# Recognition of a Corynebacterium DUF5318 protein by a nanobody

The target was a DUF5318 domain-containing protein from Corynebacterium, possibly a single domain of it.

Target sequence: MFTYQHEVSHEWQRRATLRAYHAGLVPKEELCDADFLLRAAAEHHGEASKRTCPICDRDMREVRWVYSEKLGRRTGTARSEAEIDTLVGEVGPITVHKVEVCPHCHWNHLLQEWTATPVR

Starting nanobody (VHH) sequence: EVQLVESGGGLVQAGGSLRLFCAASGFTVDDYYMAWLRQAPGKRREWVALIEIDDYIYYAKSVKDRFTISRDNAKNTVSLQMNSLKPEDTAIYFCAKIKGGPDYEFDSWGQGTQVTVSS

In silico complex, binder last:
Amino acid sequence: MFTYQHEVSHEWQRRATLRAYHAGLVPKEELCDADFLLRAAAEHHGEASKRTCPICDRDMREVRWVYSEKLGRRTGTARSEAEIDTLVGEVGPITVHKVEVCPHCHWNHLLQEWTATPVR
Amino acid sequence: EVQLVESGGGLVQAGGSLRLFCAASGFTVDDYYMAWLRQAPGKRREWVALIEIDDYIYYAKSVKDRFTISRDNAKNTVSLQMNSLKPEDTAIYFCAKIKGGPDYEFDSWGQGTQVTVSS
């Protein structure tokens, strides 16, 4: 079992990006650039998002990426929360980034960063 | 240094099969995401298949159920079994080593091997 600590939220940046898009200052192509690998990772290792895509209003996925010097080759890989629980049990605290991805228009944005820490 | 060498391409009739091989040196294939891509004349390079470190496998829709990616850690190779080949599968096929993370980037790739499927 693990808990998230030291949250960094990117919601402010997300809102600013969308304001710039709706003002015509940023083209859709710059924001909707999730590539095949990110979309595949979100499909297989991610989960359904609670909110719809801010660009096309369709369903989105959320996926978590893990990082730690102690993870070796497994650093920078996409993991489900069940897999993160296993990794934290093996190596202790790890960094987690959560990204939202629209499989339809390819919008993507970093939502949150945390440290995943073992529960006693 | 890192090298990837593709082989096994050739000319085959529609409906036929080919097996491509990617020999890796300078790194161990089970330590990285490995992929096959292809590029047809006048088209952009496209994903074909990907195998993750933990052996999750993804296929492009156009090749699902016809192609099989696999890795042989003892020989340090990645292979692509291609069955039920179609003329639209005609392309240069590349093996790639993938840098991890949300911004996935190709770390290295080979010279490619030509696959030509005749009607």

The target's site combined a helical face, bearing F36, L37, A40, H44 and H45, with strand residues W65, G76 and T77 and the loop arginines R73 and R79. Numbering is sequential along each chain and follows no antibody scheme. All structures and binding outcomes were computed rather than measured.

## Trial 1: I53P

I53P replaced a CDR2 isoleucine that rested against target R73. Judged against the starting design, it diminished predicted binding. The variant could not be placed reliably; proline may have removed useful packing or strained the loop.

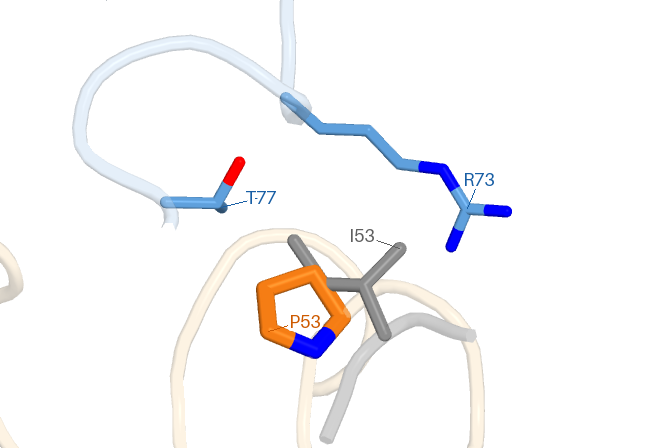
I53P near target R73 and T77, with the old side chain gray, the new one orange and target residues blue. The close-ups each come from a single predicted structure, whose polar contacts are dashed; some don't hold up in repeat predictions, and the text doesn't count them.

## Trial 2: Y58L

Y58L changed a CDR2 tyrosine that touched target F36, A40 and H44 and hydrogen-bonded to H45. Modelled engagement of the target waned. No dependable pose emerged, but leucine may have been a poor substitute for a flat ring against the helix.

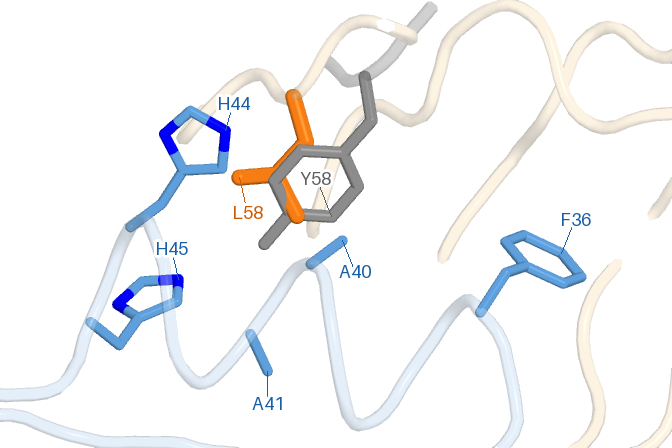
Y58L beside target F36, A40, H44 and H45.

## Trial 3: L50W

L50W enlarged a CDR2 residue lying against target L37. Incorporating it reduced predicted affinity. The binding geometry was uncertain, so crowding by the bulky indole was only a possible explanation.

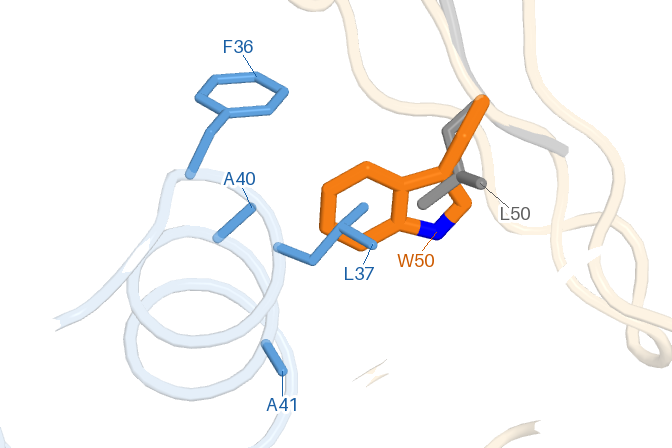
L50W with target F36, L37, A40 and A41.

## Trial 4: E52K

E52K reversed the charge of a CDR2 glutamate that packed against and hydrogen-bonded to target H45. In the modelled complex, it was an affinity-reducing change. Its contacts could not be established, though lysine cannot accept a hydrogen bond as glutamate may have done.

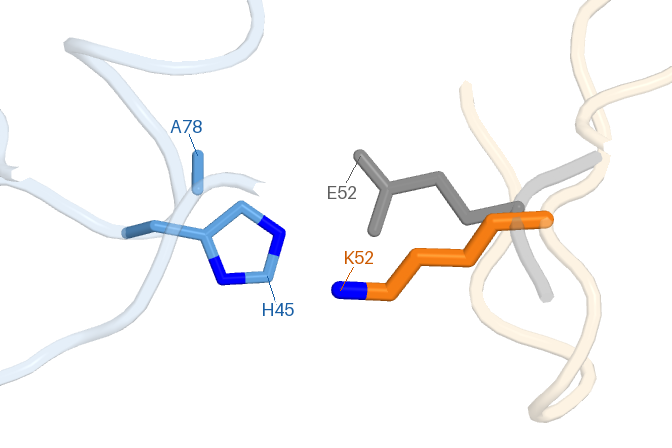
E52K laid onto the earlier design's pose, with target H45 and A78.

## Trial 5: Y58H

Y58H put a smaller ring in place of the tyrosine that met target F36, A40, H44 and H45. The variant's predicted binding far outperformed the starting design's, and it became the best design so far.

Histidine retained the packing against F36, A40 and H44 without the hydrogen bond to H45, while binder I53 gained contact with target R74 and T77. The compact ring may have let CDR2 settle more closely, outweighing the lost bond.

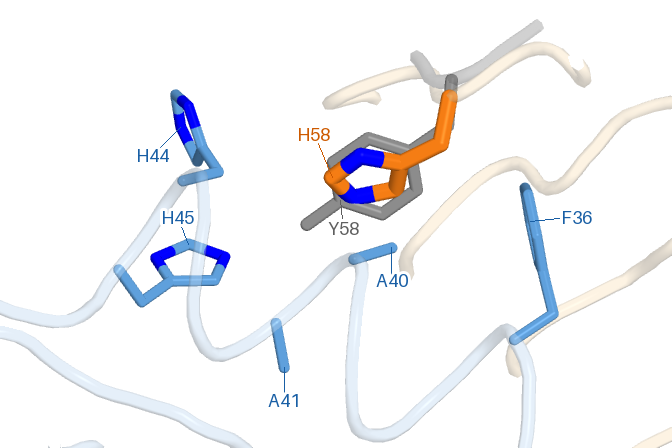
Y58H beside target F36, A40, H44 and H45.

## Trial 6: I53A

With Y58H carried forward, I53A trimmed the side chain now touching target R73, R74 and T77. Once it was in the sequence, predicted affinity was far lower. No convincing arrangement was found. Together with the proline result, this suggested that isoleucine's nonpolar bulk mattered, since even arginines offer hydrocarbon stems for packing.

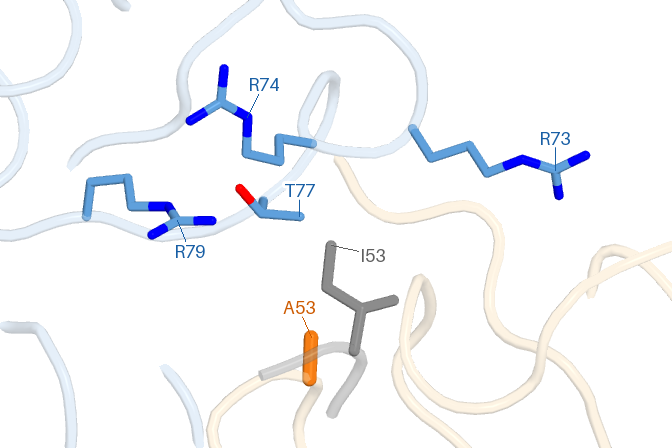
I53A among target R73, R74, T77 and R79.

## Trial 7: D31I

D31I replaced a CDR1 aspartate lying against target R73. Compared with the best design so far, it greatly diminished computed binding. The pose was unresolved, but removing a negative charge beside arginine plausibly cost electrostatic attraction.

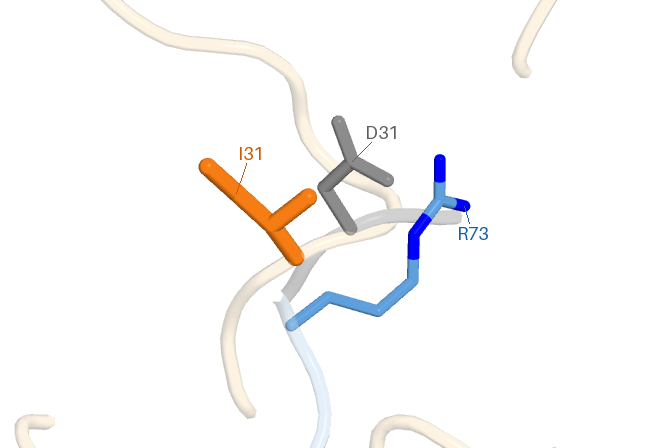
D31I next to target R73.

## Trial 8: G101V

G101V added a branched side chain to a CDR3 glycine whose backbone hydrogen-bonded to that of target G76. Predicted engagement waned sharply. Valine touched target W65, Y67 and G76, but the backbone bond disappeared. The added packing apparently could not compensate for disturbing a close main-chain fit.

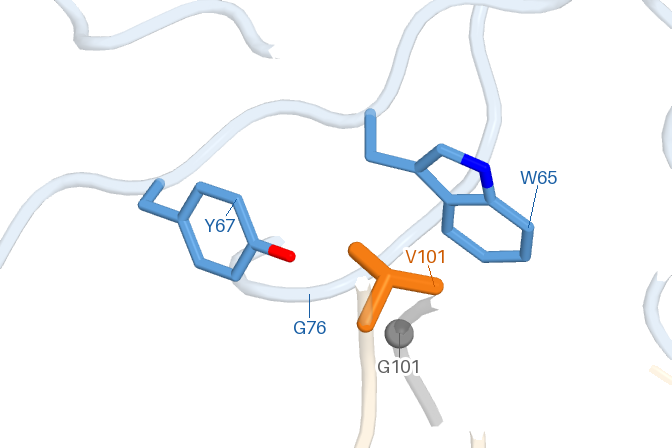
G101V with target W65, Y67 and G76.

## Trial 9: E52D

E52D shortened the glutamate that both packed against and hydrogen-bonded to target H45. Incorporating it greatly reduced predicted affinity.

Aspartate kept the bond but not the packing. Binder D30 and I53 lost interactions with target R73, and binder H58 lost target H44. Meanwhile, binder D54 met target H45 and approached the like charge of target E83. Maintaining the bond with a shorter side chain may have pulled the neighbouring residues out of place.

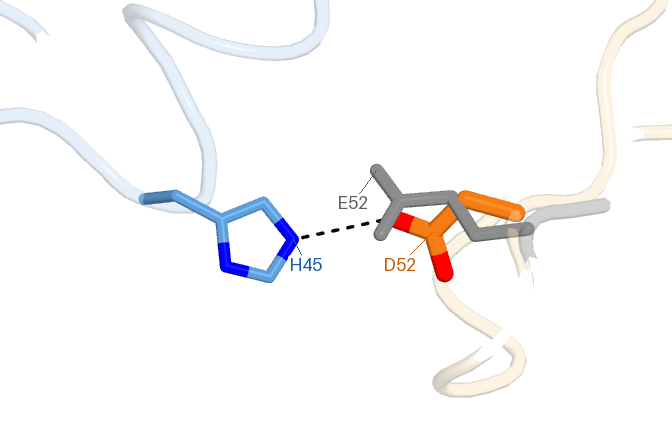
E52D next to target H45.

## Trial 10: E52H

E52H exchanged the same glutamate, the partner of target H45, for an imidazole. It was computed to be a strongly affinity-reducing change. No trustworthy pose was obtained; histidine can form hydrogen bonds, but probably lacked the reach or charge that suited this position.

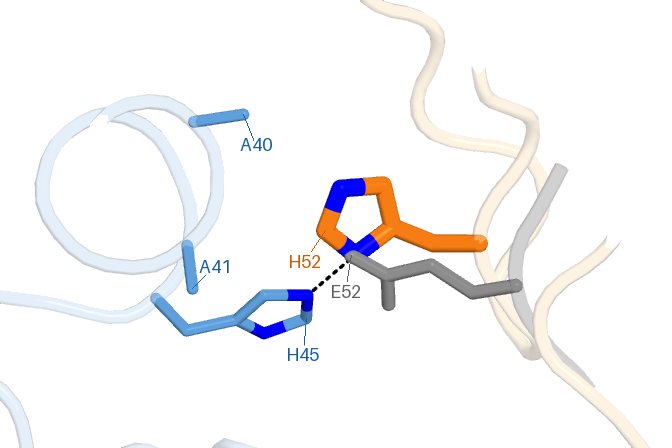
E52H with target A40, A41 and H45.

## Trial 11: I98D

I98D introduced a charge where a CDR3 isoleucine contacted target L37. The variant's predicted binding underperformed that of the best design so far.

Aspartate only grazed L37. Binder W47 also lost L37, binder P102 lost target W65, and the bond between binder G101 and target G76 broke. Binder Y33 gained target W65 and a hydrogen bond to the A78 backbone, and G101 bonded to target Y67 instead. These gains seemingly did not offset the disrupted hydrophobic patch.

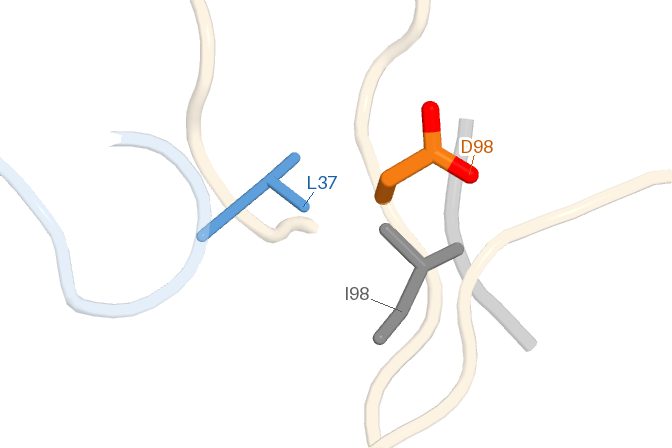
I98D next to target L37.

## Trial 12: H58F

H58F placed a larger, nonpolar ring where histidine met target F36, A40 and H44. With it in the sequence, expected affinity was far lower.

Phenylalanine kept those partners and added target R39 and E43, but the pose shifted. Binder D30 lost its bond to target R73, and binder I53 lost R73 and R74. Extra contact along the helix appeared to come at the expense of the arginine loop.

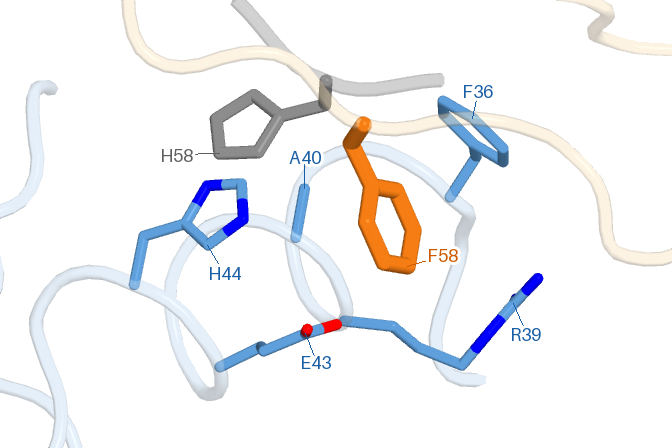
H58F with target F36, R39, A40, E43 and H44.

## Trial 13: P102Y

P102Y replaced a CDR3 proline that rested on target W65. Judged against the best design so far, it improved predicted binding, and Y58H+P102Y was carried forward.

Tyrosine retained W65 and reached target Y67, H97, V99 and L110. It hydrogen-bonded to H97 and, through its backbone, to Y67. The ring probably covered a largely hydrophobic strand surface beyond proline's reach, with the polar bonds helping to orient it.

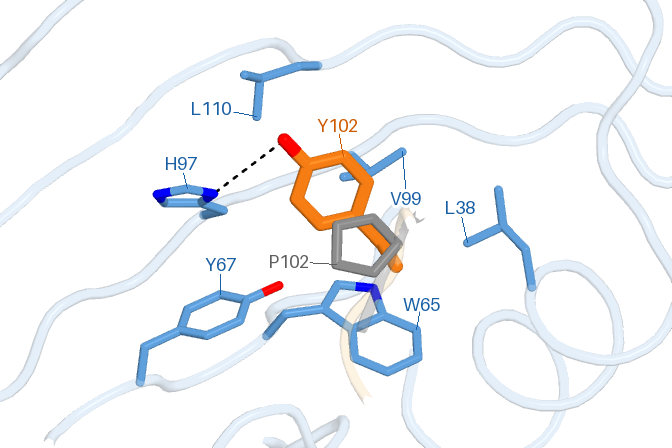
P102Y among target W65, Y67, H97, V99 and L110.

## Trial 14: D31E

D31E lengthened the acidic side chain touching target R73. Modelled engagement waned. Glutamate still lay against R73, so the contacts did not explain the decline, although charge alone seemed insufficient here.

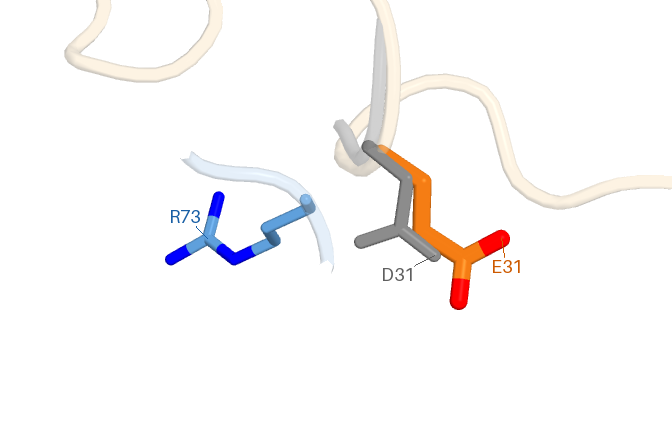
D31E next to target R73.

## Trial 15: Y56F

Y56F removed the hydroxyl from a CDR2 tyrosine that touched and hydrogen-bonded to target H44. Incorporating it left predicted affinity about the same, and it was not retained. Phenylalanine packed against H44 and H45, suggesting that the bond contributed little or that packing made up for it.

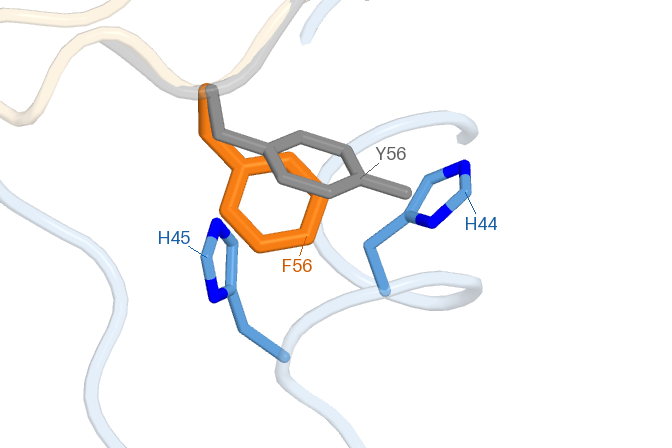
Y56F beside target H44 and H45.

## Trial 16: G101Q

G101Q added a long polar side chain to the glycine paired with the backbone of target G76. In the modelled complex, it was a strongly affinity-reducing change.

That pairing survived, but binder Y102 lost its backbone bond to target Y67, and binder E52 and I98 lost packing against target H45 and L37, respectively. As with valine, a side chain here seemed hard to accommodate without sacrificing other interactions.

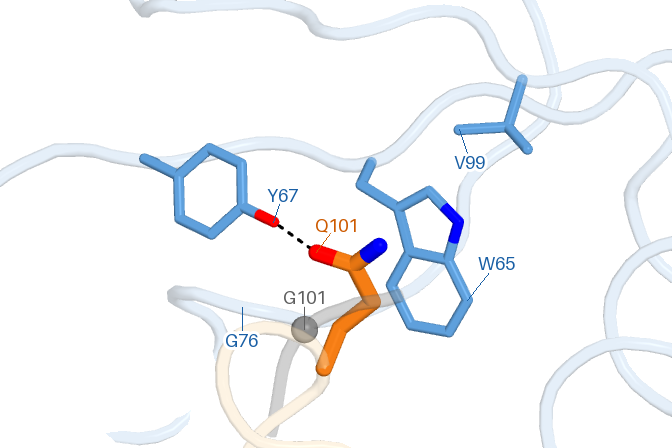
G101Q with target W65, Y67, G76 and V99.

## Trial 17: E52T

E52T put a short, neutral residue in place of the glutamate that engaged target H45. The variant's predicted binding underperformed that of the best design so far. Threonine made no persistent contact with the target, probably because it could not span the gap.

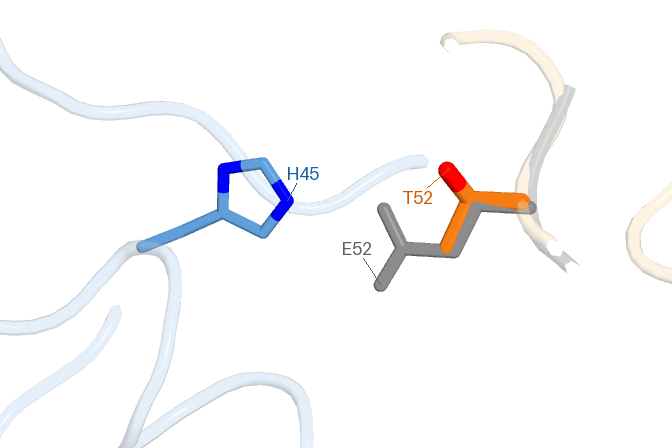
E52T with target H45.

## What the target wanted from a binder

The overall best design was Y58H+P102Y. Its predicted binding was far better than that of the starting nanobody, and its interface was modelled with moderate confidence.

Final sequence: EVQLVESGGGLVQAGGSLRLFCAASGFTVDDYYMAWLRQAPGKRREWVALIEIDDYIHYAKSVKDRFTISRDNAKNTVSLQMNSLKPEDTAIYFCAKIKGGYDYEFDSWGQGTQVTVSS

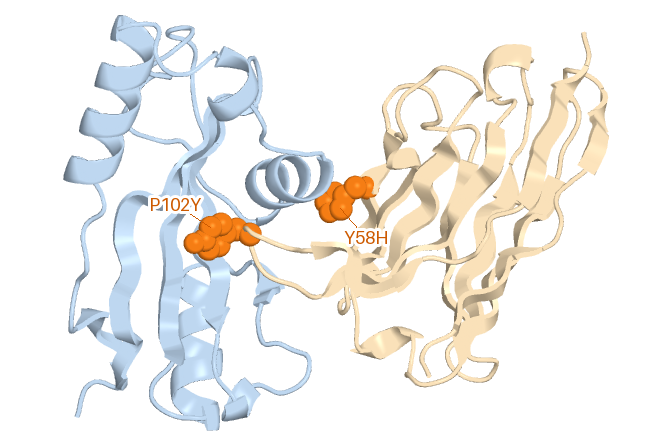
The whole final complex, with the target pale blue, the binder pale orange and the Y58H and P102Y side chains as orange spheres.

On the helical face, the predictions favored hydrophobic cover for target F36 and L37, shared among binder W47, L50 and I98 and supported by Y33 and Y104. They preferred a compact histidine at binder position 58 and a glutamate at 52, long enough both to touch and to bond with target H45. Either tyrosine or phenylalanine served at 56.

Around the target's arginines, the favored design placed binder D31 and the D30 backbone against R73, isoleucine 53 against R73, R74 and T77, and D54 in a salt bridge with R79. On the strands, the predictions favored glycine at binder position 101, paired with target G76, and tyrosine at 102, reaching across target W65, Y67, H97, V99 and L110. The roles of binder D30, Y33, W47, D54 and Y104 rested on modelled contacts alone, as none was varied.

The predictions disfavored tryptophan at 50, shorter or basic residues at 52, proline or alanine at 53, leucine or phenylalanine at 58, isoleucine or glutamate at 31, aspartate at 98 and added bulk at 101. Across the site, they tended to reward new contacts when the hold on the helix, strands and arginine loop was preserved together.